# Shaping a minibinder against a cotton thioredoxin domain

The target was a thioredoxin domain-containing protein from Gossypium: MKIRGIYSSKTINSMELYIKTFPNIPKIQPKVTSFHRATTKRKRMGNKASTAKIIEMQSASQWRAQLEASKQSNKLLVIDFSATWCGPCKWMEPVIEEYANLYADVEFIKIDVDTLEDVARQFKVEAMPTFVLVKKGKEICRLVGAKKTELQKLIEKHRFDN

The starting design was an 82-residue minibinder: DSFNEDLEEYMKELAEEQIEEAKILIKNKEAIKKKPEYKEFKKEMKRLRFQLKQFYEILKEDFPGSTKDLRKEIKKTIKELE

Predicted starting complex, target first:
């Protein structure tokens, strides 16, 4: 099991680390209501994502198949490296859903860095979100951060064969 | 119409949640410094600052007229996390 093999910061957010570090601190948990509210909002946005053409990778073998398919295709592949605890990543979910609807000729996939740790490491992802654009199995550019307009410009620039 | 208003409210809620997480760390800075996990906390504080900076830019670009006070709170919080 690969815990802490890469970095604790990739597998544990600040509140998880705090709670594990101070287990006997008197209960001050202002985030119970926030966690519930965020979970509700995420579920609502997740329902929209489940109807969009965004494929979340569930395994390394599924990822390898997706990469191999990219090598045989002219489609632009947009990889969203994200984490469930990443607020800006959550905000980008409906944005990426909208882009997936606008750009039917582009393949959108999502990789959770905690679930597919080795893939995130291969791409040297160190901050979330990171968007990696791939053509024919090869990375052609990337964008670090939840930069909606810049991502759209990169997709527009690269969605067609040049 | 209402989709953009829903996105704005969702974004504000996410930003406020991260501010509240940051305030817990800020309030307990001295206790955190005493822990052997302090190096990990420094890395997490850097990541949290980056997430807050992203929220600041999103709010400024997409919702500038309605988020001035929230953006000020974000900047103050980022500075206190240093």
């Amino acid at each position: 099991m690969k815990i802490r093999g890469i970095y604790s910061s990739k597998t544990i957010n600040s509140m998880e680390l705090y709670i594990k570090t101070f287990p006997n601190i008197p209960k001050i948990q202002p985030k119970v209501t926030s966690f519930h509210r965020a979970t509700t909002k995420r579920k609502r946005m997740g329902n929209k994502a489940s109807t969009a053409k965004i494929i979340e990778m569930q395994s390394a073998s599924q990822w390898r198949a997706q990469l191999e398919a990219s090598k045989q295709s002219n489609k632009l592949l947009v990889i969203d490296f994200s984490a469930t605890w990443c607020g800006p990543c959550k905000w980008m979910e409906p944005v990426i859903e909208e882009y997936a609807n606008l750009y039917a000729d582009v393949e959108f996939i999502k990789i959770d860095v905690d679930t597919l740790e080795d893939v995130a490491r291969q791409f040297k992802v160190e901050a979330m979100p990171t968007f990696v654009l791939v053509k024919k199995g090869k990375e052609i550019c990337r964008l670090v951060g939840a930069k909606k307009t810049e991502l759209q410009k990169l997709i527009e620039k690269h969605r067609f064969d040049n | 119409d209402s989709f953009n208003e829903d996105l704005e409210e969702y974004m504000k809620e996410l930003a406020e949640e991260q501010i509240e997480e940051a305030k817990i760390l800020i309030k307990n800075k001295e206790a955190i410094k005493k822990k052997p996990e302090y190096k990990e906390f420094k890395k997490e504080m850097k990541r949290l600052r980056f997430q807050l900076k992203q929220f600041y830019e999103i709010l400024k670009e997409d919702f500038p007229g309605s988020t001035k006070d929230l953006r000020k709170e974000i900047k103050k919080t980022i500075k206190e996390l240093e």

Two binder helices lay across a site built around the target's Gly87, Pro88, Lys90 and Trp91, beside loops carrying Met128 and Ala146. A second target patch ran from Met15 to Phe22. All structures and binding outcomes here came from computation, with none measured in an experiment. Each mutant was made from, and compared with, the best design so far, called the template.

## 1. Q54F

Q54F left the binder's predicted hold on the target far looser. Binder Gln54 had rested against target Pro88 and Gly145 while hydrogen bonding to the backbone of Met128 and Ala146. A phenylalanine side chain cannot make those bonds, which may be why the mutant could not be placed reliably.

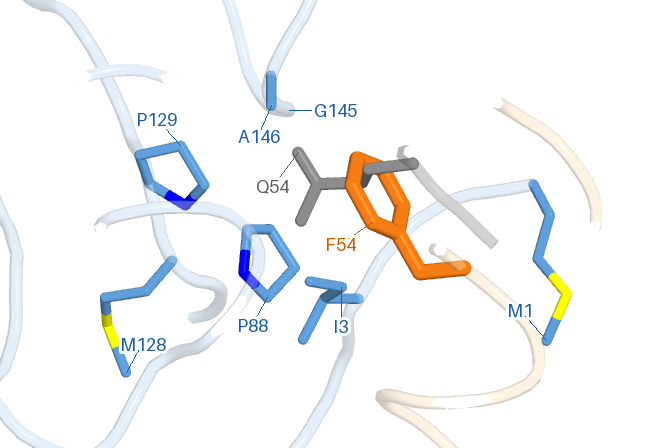
Q54F near target Pro88, Met128 and Ala146, with the old side chain gray, the new one orange and target residues blue. These views use one predicted model apiece and draw its polar contacts as dashes; the discussion ignores those that don't recur across predictions.

## 2. D62K

D62K appeared highly detrimental to predicted binding. Asp62, on the binder's second helix, had formed a salt bridge with target Lys148. Lysine probably set two positive charges against each other, and no dependable pose emerged.

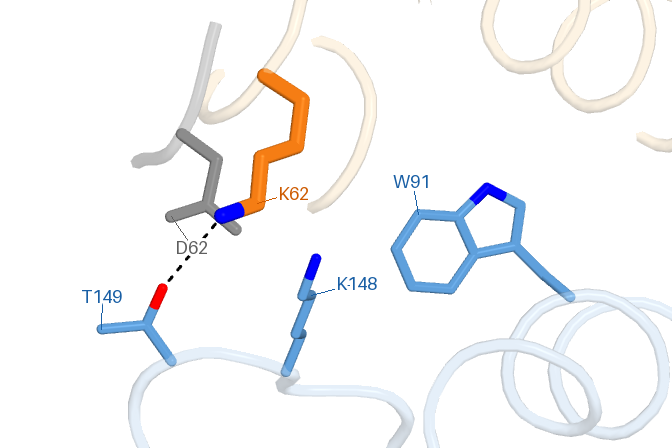
D62K beside target Trp91, Lys148 and Thr149.

## 3. L25E

The L25E substitution seemed to hurt modelled binding. Leu25, on the binder's first helix, had leaned on target Tyr18. A carboxylate is likely a poorer partner for that ring, though the mutant's pose was too uncertain to tell.

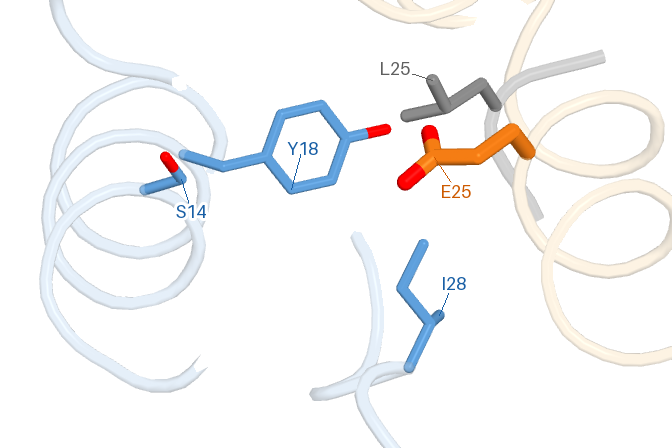
L25E with target Ser14, Tyr18 and Ile28.

## 4. E20N, I24L and K27G

With E20N, I24L and K27G, predicted association was disfavored relative to the template. Binder position 20 gave up target Lys31 and only grazed Ile28, while position 24 kept target Met15 and Tyr18 and added Ile28. Binder position 27 had no lasting contact either way. Glycine may have destabilized the first helix, but the three effects could not be separated.

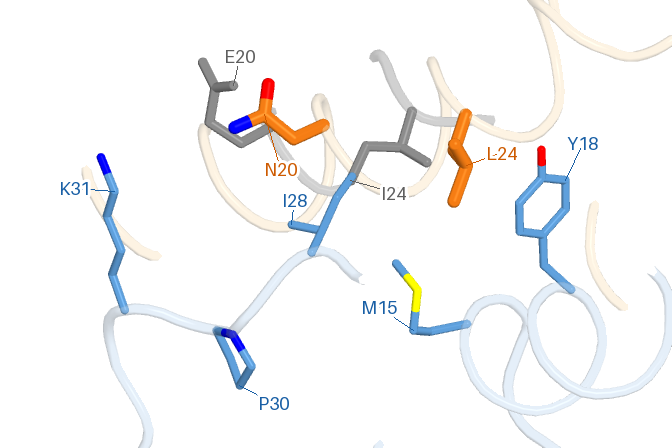
I24L and E20N among target Met15, Tyr18, Ile28 and Lys31.

## 5. Q51E

The Q51E mutant showed essentially unchanged computed binding and was not kept. Binder Glu51 still touched target Pro88 but lacked glutamine's hydrogen bond to the Gly87 backbone. Either that bond mattered little, or new contacts elsewhere, including with target Trp91, compensated.

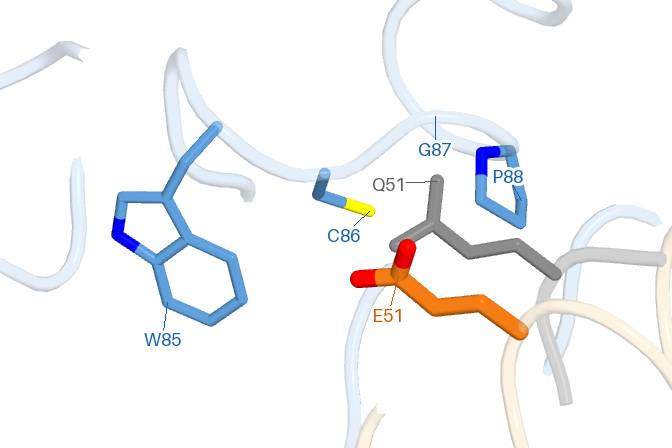
Q51E alongside target Trp85, Cys86, Gly87 and Pro88.

## 6. D62L

D62L made the predicted hold far tighter, and this mutant became the template. Binder position 62 traded its salt bridge with target Lys148 for packing against Trp91, and binder Leu7 gained contacts with target Trp91 and Val95. With leucine ahead of aspartate and lysine last, the position seemed to suit a nonpolar side chain best and a positive one least.

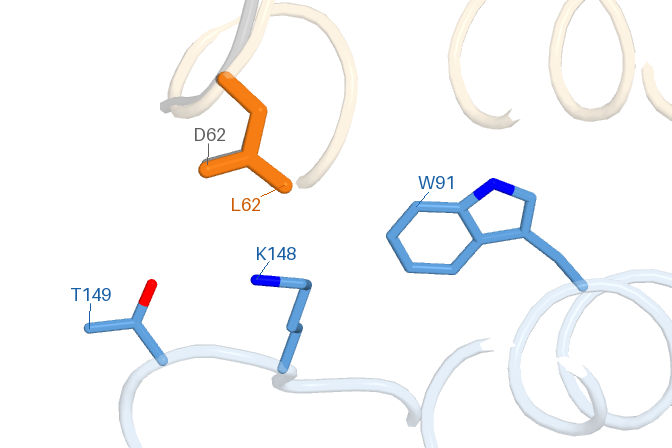
D62L beside target Trp91, Lys148 and Thr149.

## 7. E20K

E20K appeared very damaging to modelled binding. In the new template, binder Glu20 formed a salt bridge with target Arg37. Lys20 found no steady partner, plausibly because reversing the charge turned attraction into repulsion.

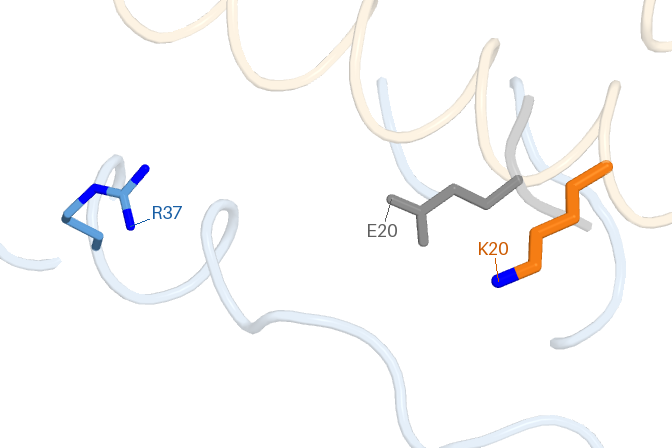
E20K and target Arg37.

## 8. Q18I

Q18I was predicted to hurt badly. Gln18, on the binder's first helix, had lain against target Phe35, whereas the mutant had no trustworthy pose. That contact alone does not explain so large a loss.

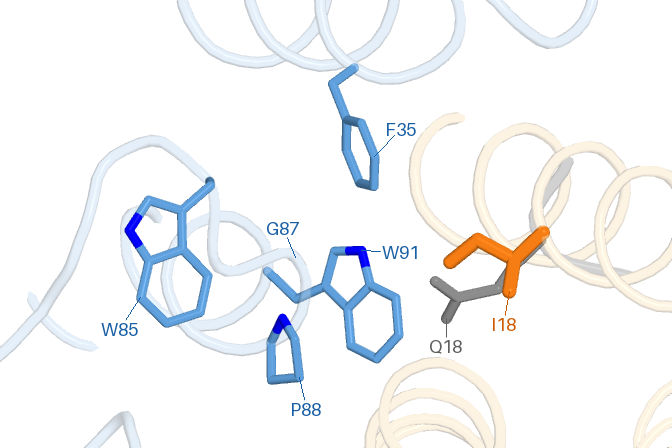
Q18I with target Phe35, Gly87, Pro88 and Trp91.

## 9. F41W

For the binder carrying F41W, computed association was less favorable than for the template. Like phenylalanine, the tryptophan on the second helix touched target Leu17, Tyr18 and Thr21, and it added a hydrogen bond to Thr21. However, binder Glu17 lost its bonds to the backbone of target His36 and Arg37, so the larger ring may have cost more elsewhere than it gained locally.

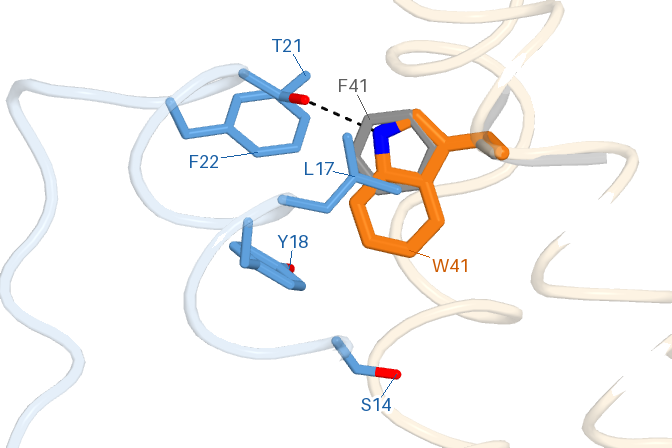
F41W near target Leu17, Tyr18 and Thr21.

## 10. I58A

The I58A mutant showed better predicted binding and became the template. Binder Ile58 had touched target Trp91 and Ala146, while alanine kept only Trp91. Binder Phe55 now reached that tryptophan too, although binder Leu7 lost it. The smaller side chain may have let the second helix settle more comfortably around the ring.

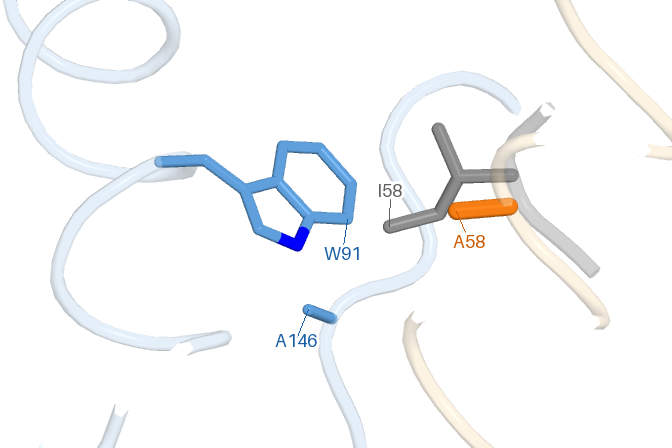
I58A with target Trp91 and Ala146.

## 11. D6E

D6E left the modelled hold about as it was, so the template stayed. Binder Asp6 had brushed target Ala38, and the longer glutamate reached Phe35. Keeping the same charge at a lightly engaged position apparently changed little.

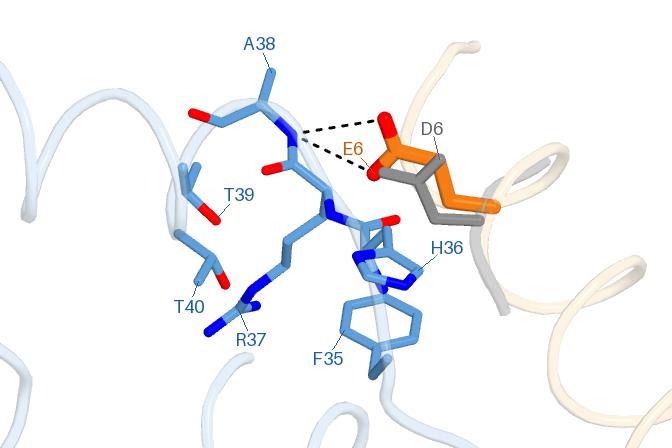
D6E beside the target stretch from Phe35 to Thr40.

## 12. Y10E

Y10E appeared severely detrimental to computed binding. From the binder's first helix, Tyr10 had contacted target Phe35, Lys90, Trp91 and Pro94. Glutamate presumably could not replace a broad ring on this largely nonpolar surface, and the mutant's placement became uncertain.

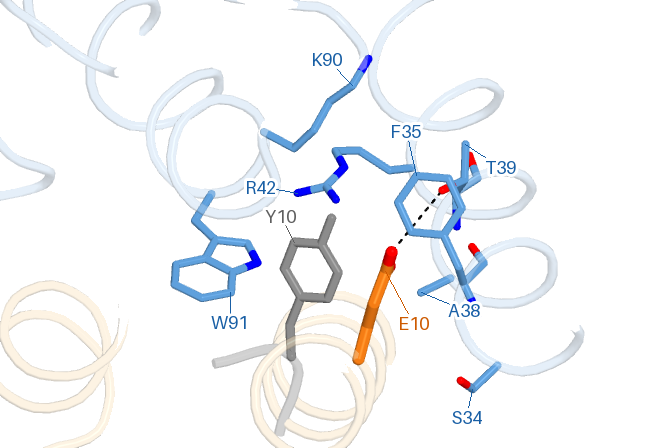
Y10E among target Phe35, Lys90 and Trp91.

## 13. E37Y

The E37Y substitution seemed to hurt predicted binding greatly. Binder Glu37 had only skimmed target Thr21. Tyrosine met target Trp85, Val113, Ala120, Val125, Glu126 and Met128, and hydrogen bonded to the Val125 backbone. These contacts belonged to a different pose, so they probably came at the expense of the original interface.

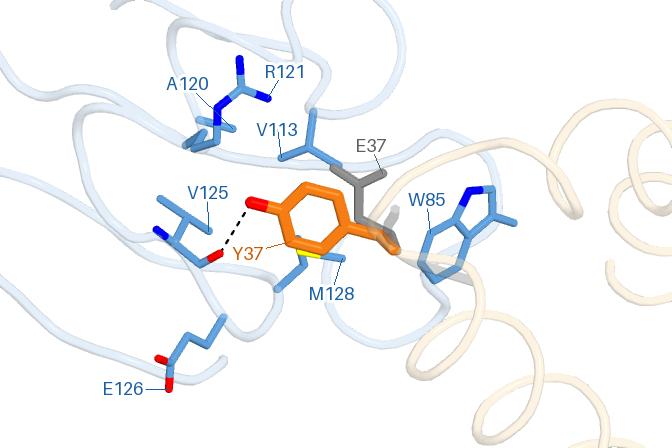
E37Y near target Trp85, Val125 and Met128, with the old binder laid onto the new pose.

## 14. L7E, L14Y and Q51S

With L7E, L14Y and Q51S, modelled association was strongly disfavored, and no reliable pose remained. Binder Leu7 had touched target Val95 and Lys148, and binder Leu14 had covered target Lys90 and Trp91. Binder Gln51 had engaged target Gly87 and Pro88. Added charge, extra bulk or shorter reach could each have contributed.

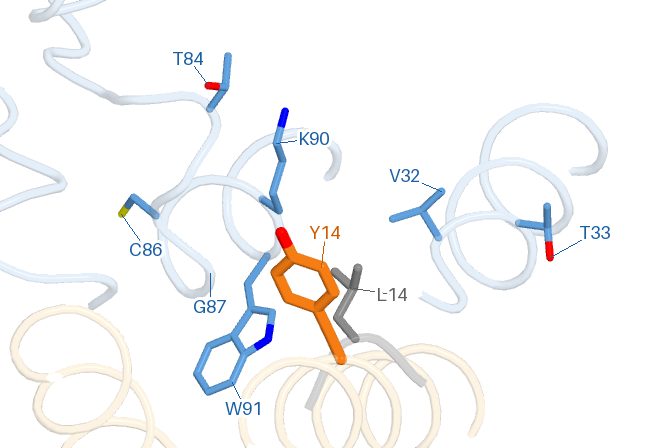
L14Y with target Gly87, Lys90 and Trp91.

## 15. D6E, M11A and Q18D

The mutant combining D6E, M11A and Q18D showed better predicted binding and became the template. Binder Ala11 kept methionine's contact with target Trp91, while binder Glu6 and Asp18 only grazed the target. The pose shifted, and binder Leu7 regained its packing and backbone hydrogen bond with target Trp91. D6E alone had been neutral, which hints at the other two substitutions, but neither was tested separately.

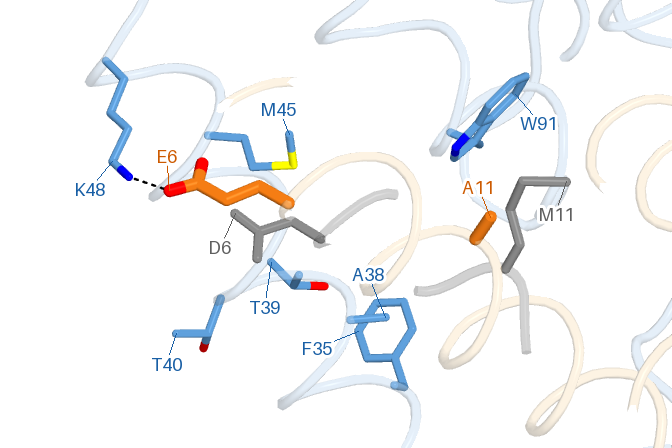
D6E and M11A near target Ala38, Met45 and Trp91.

## 16. Q54F

On this template, Q54F left the predicted hold far looser. Binder Phe54 rested against target Pro88, Trp91 and Ala146 in a shifted pose, without glutamine's bonds to the backbone of Met128 and Ala146. Binder Phe50 also lost target Ala127. Nonpolar packing apparently could not stand in for those hydrogen bonds.

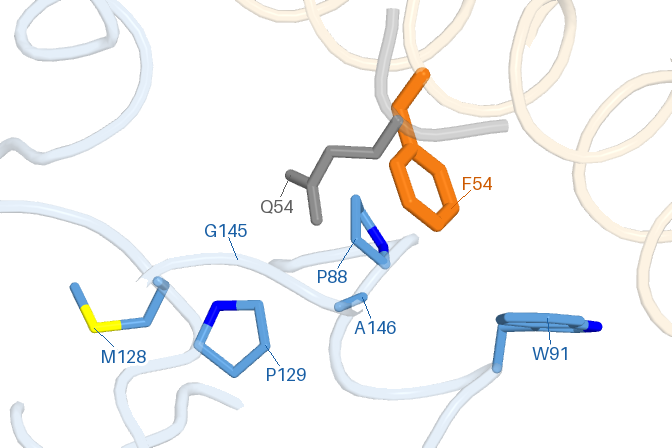
Q54F among target Pro88, Trp91, Met128 and Ala146.

## What this target wants

The best design was mutant 15, which carried D6E, M11A, Q18D, I58A and D62L. It had a confidently modelled interface and was predicted to bind far better than the start.

Its sequence was: DSFNEELEEYAKELAEEDIEEAKILIKNKEAIKKKPEYKEFKKEMKRLRFQLKQFYEALKELFPGSTKDLRKEIKKTIKELE

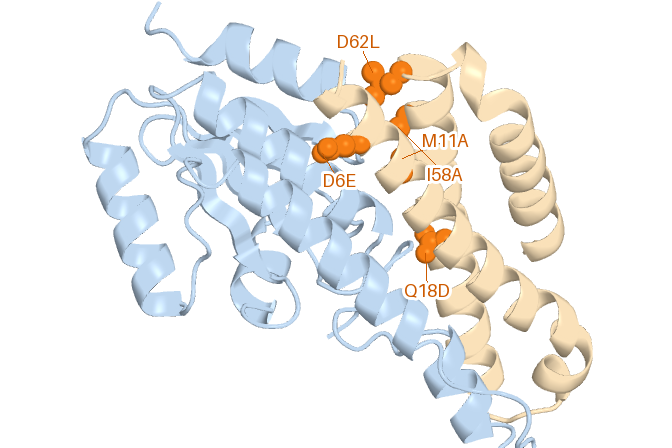
The final complex, with the target pale blue, the binder pale orange and side chains that differ from the start as orange spheres.

The predictions favored a nonpolar cradle around target Trp91, formed by binder Leu7, Tyr10, Ala11, Leu14, Phe55, Ala58 and Leu62. Fit seemed to matter more than bulk: leucine beat either charge at position 62, alanine beat isoleucine at 58, and the aromatic ring at 10 far outperformed glutamate. Beside this cradle, they favored glutamine at binder position 54, hydrogen bonded to the backbone of target Met128 and Ala146.

On the binder, the predictions argued against lysine at 20 or 62, glutamate at 10 or 25, isoleucine at 18, and new or larger aromatic rings at 37, 41 or 54, even when those rings made additional contacts.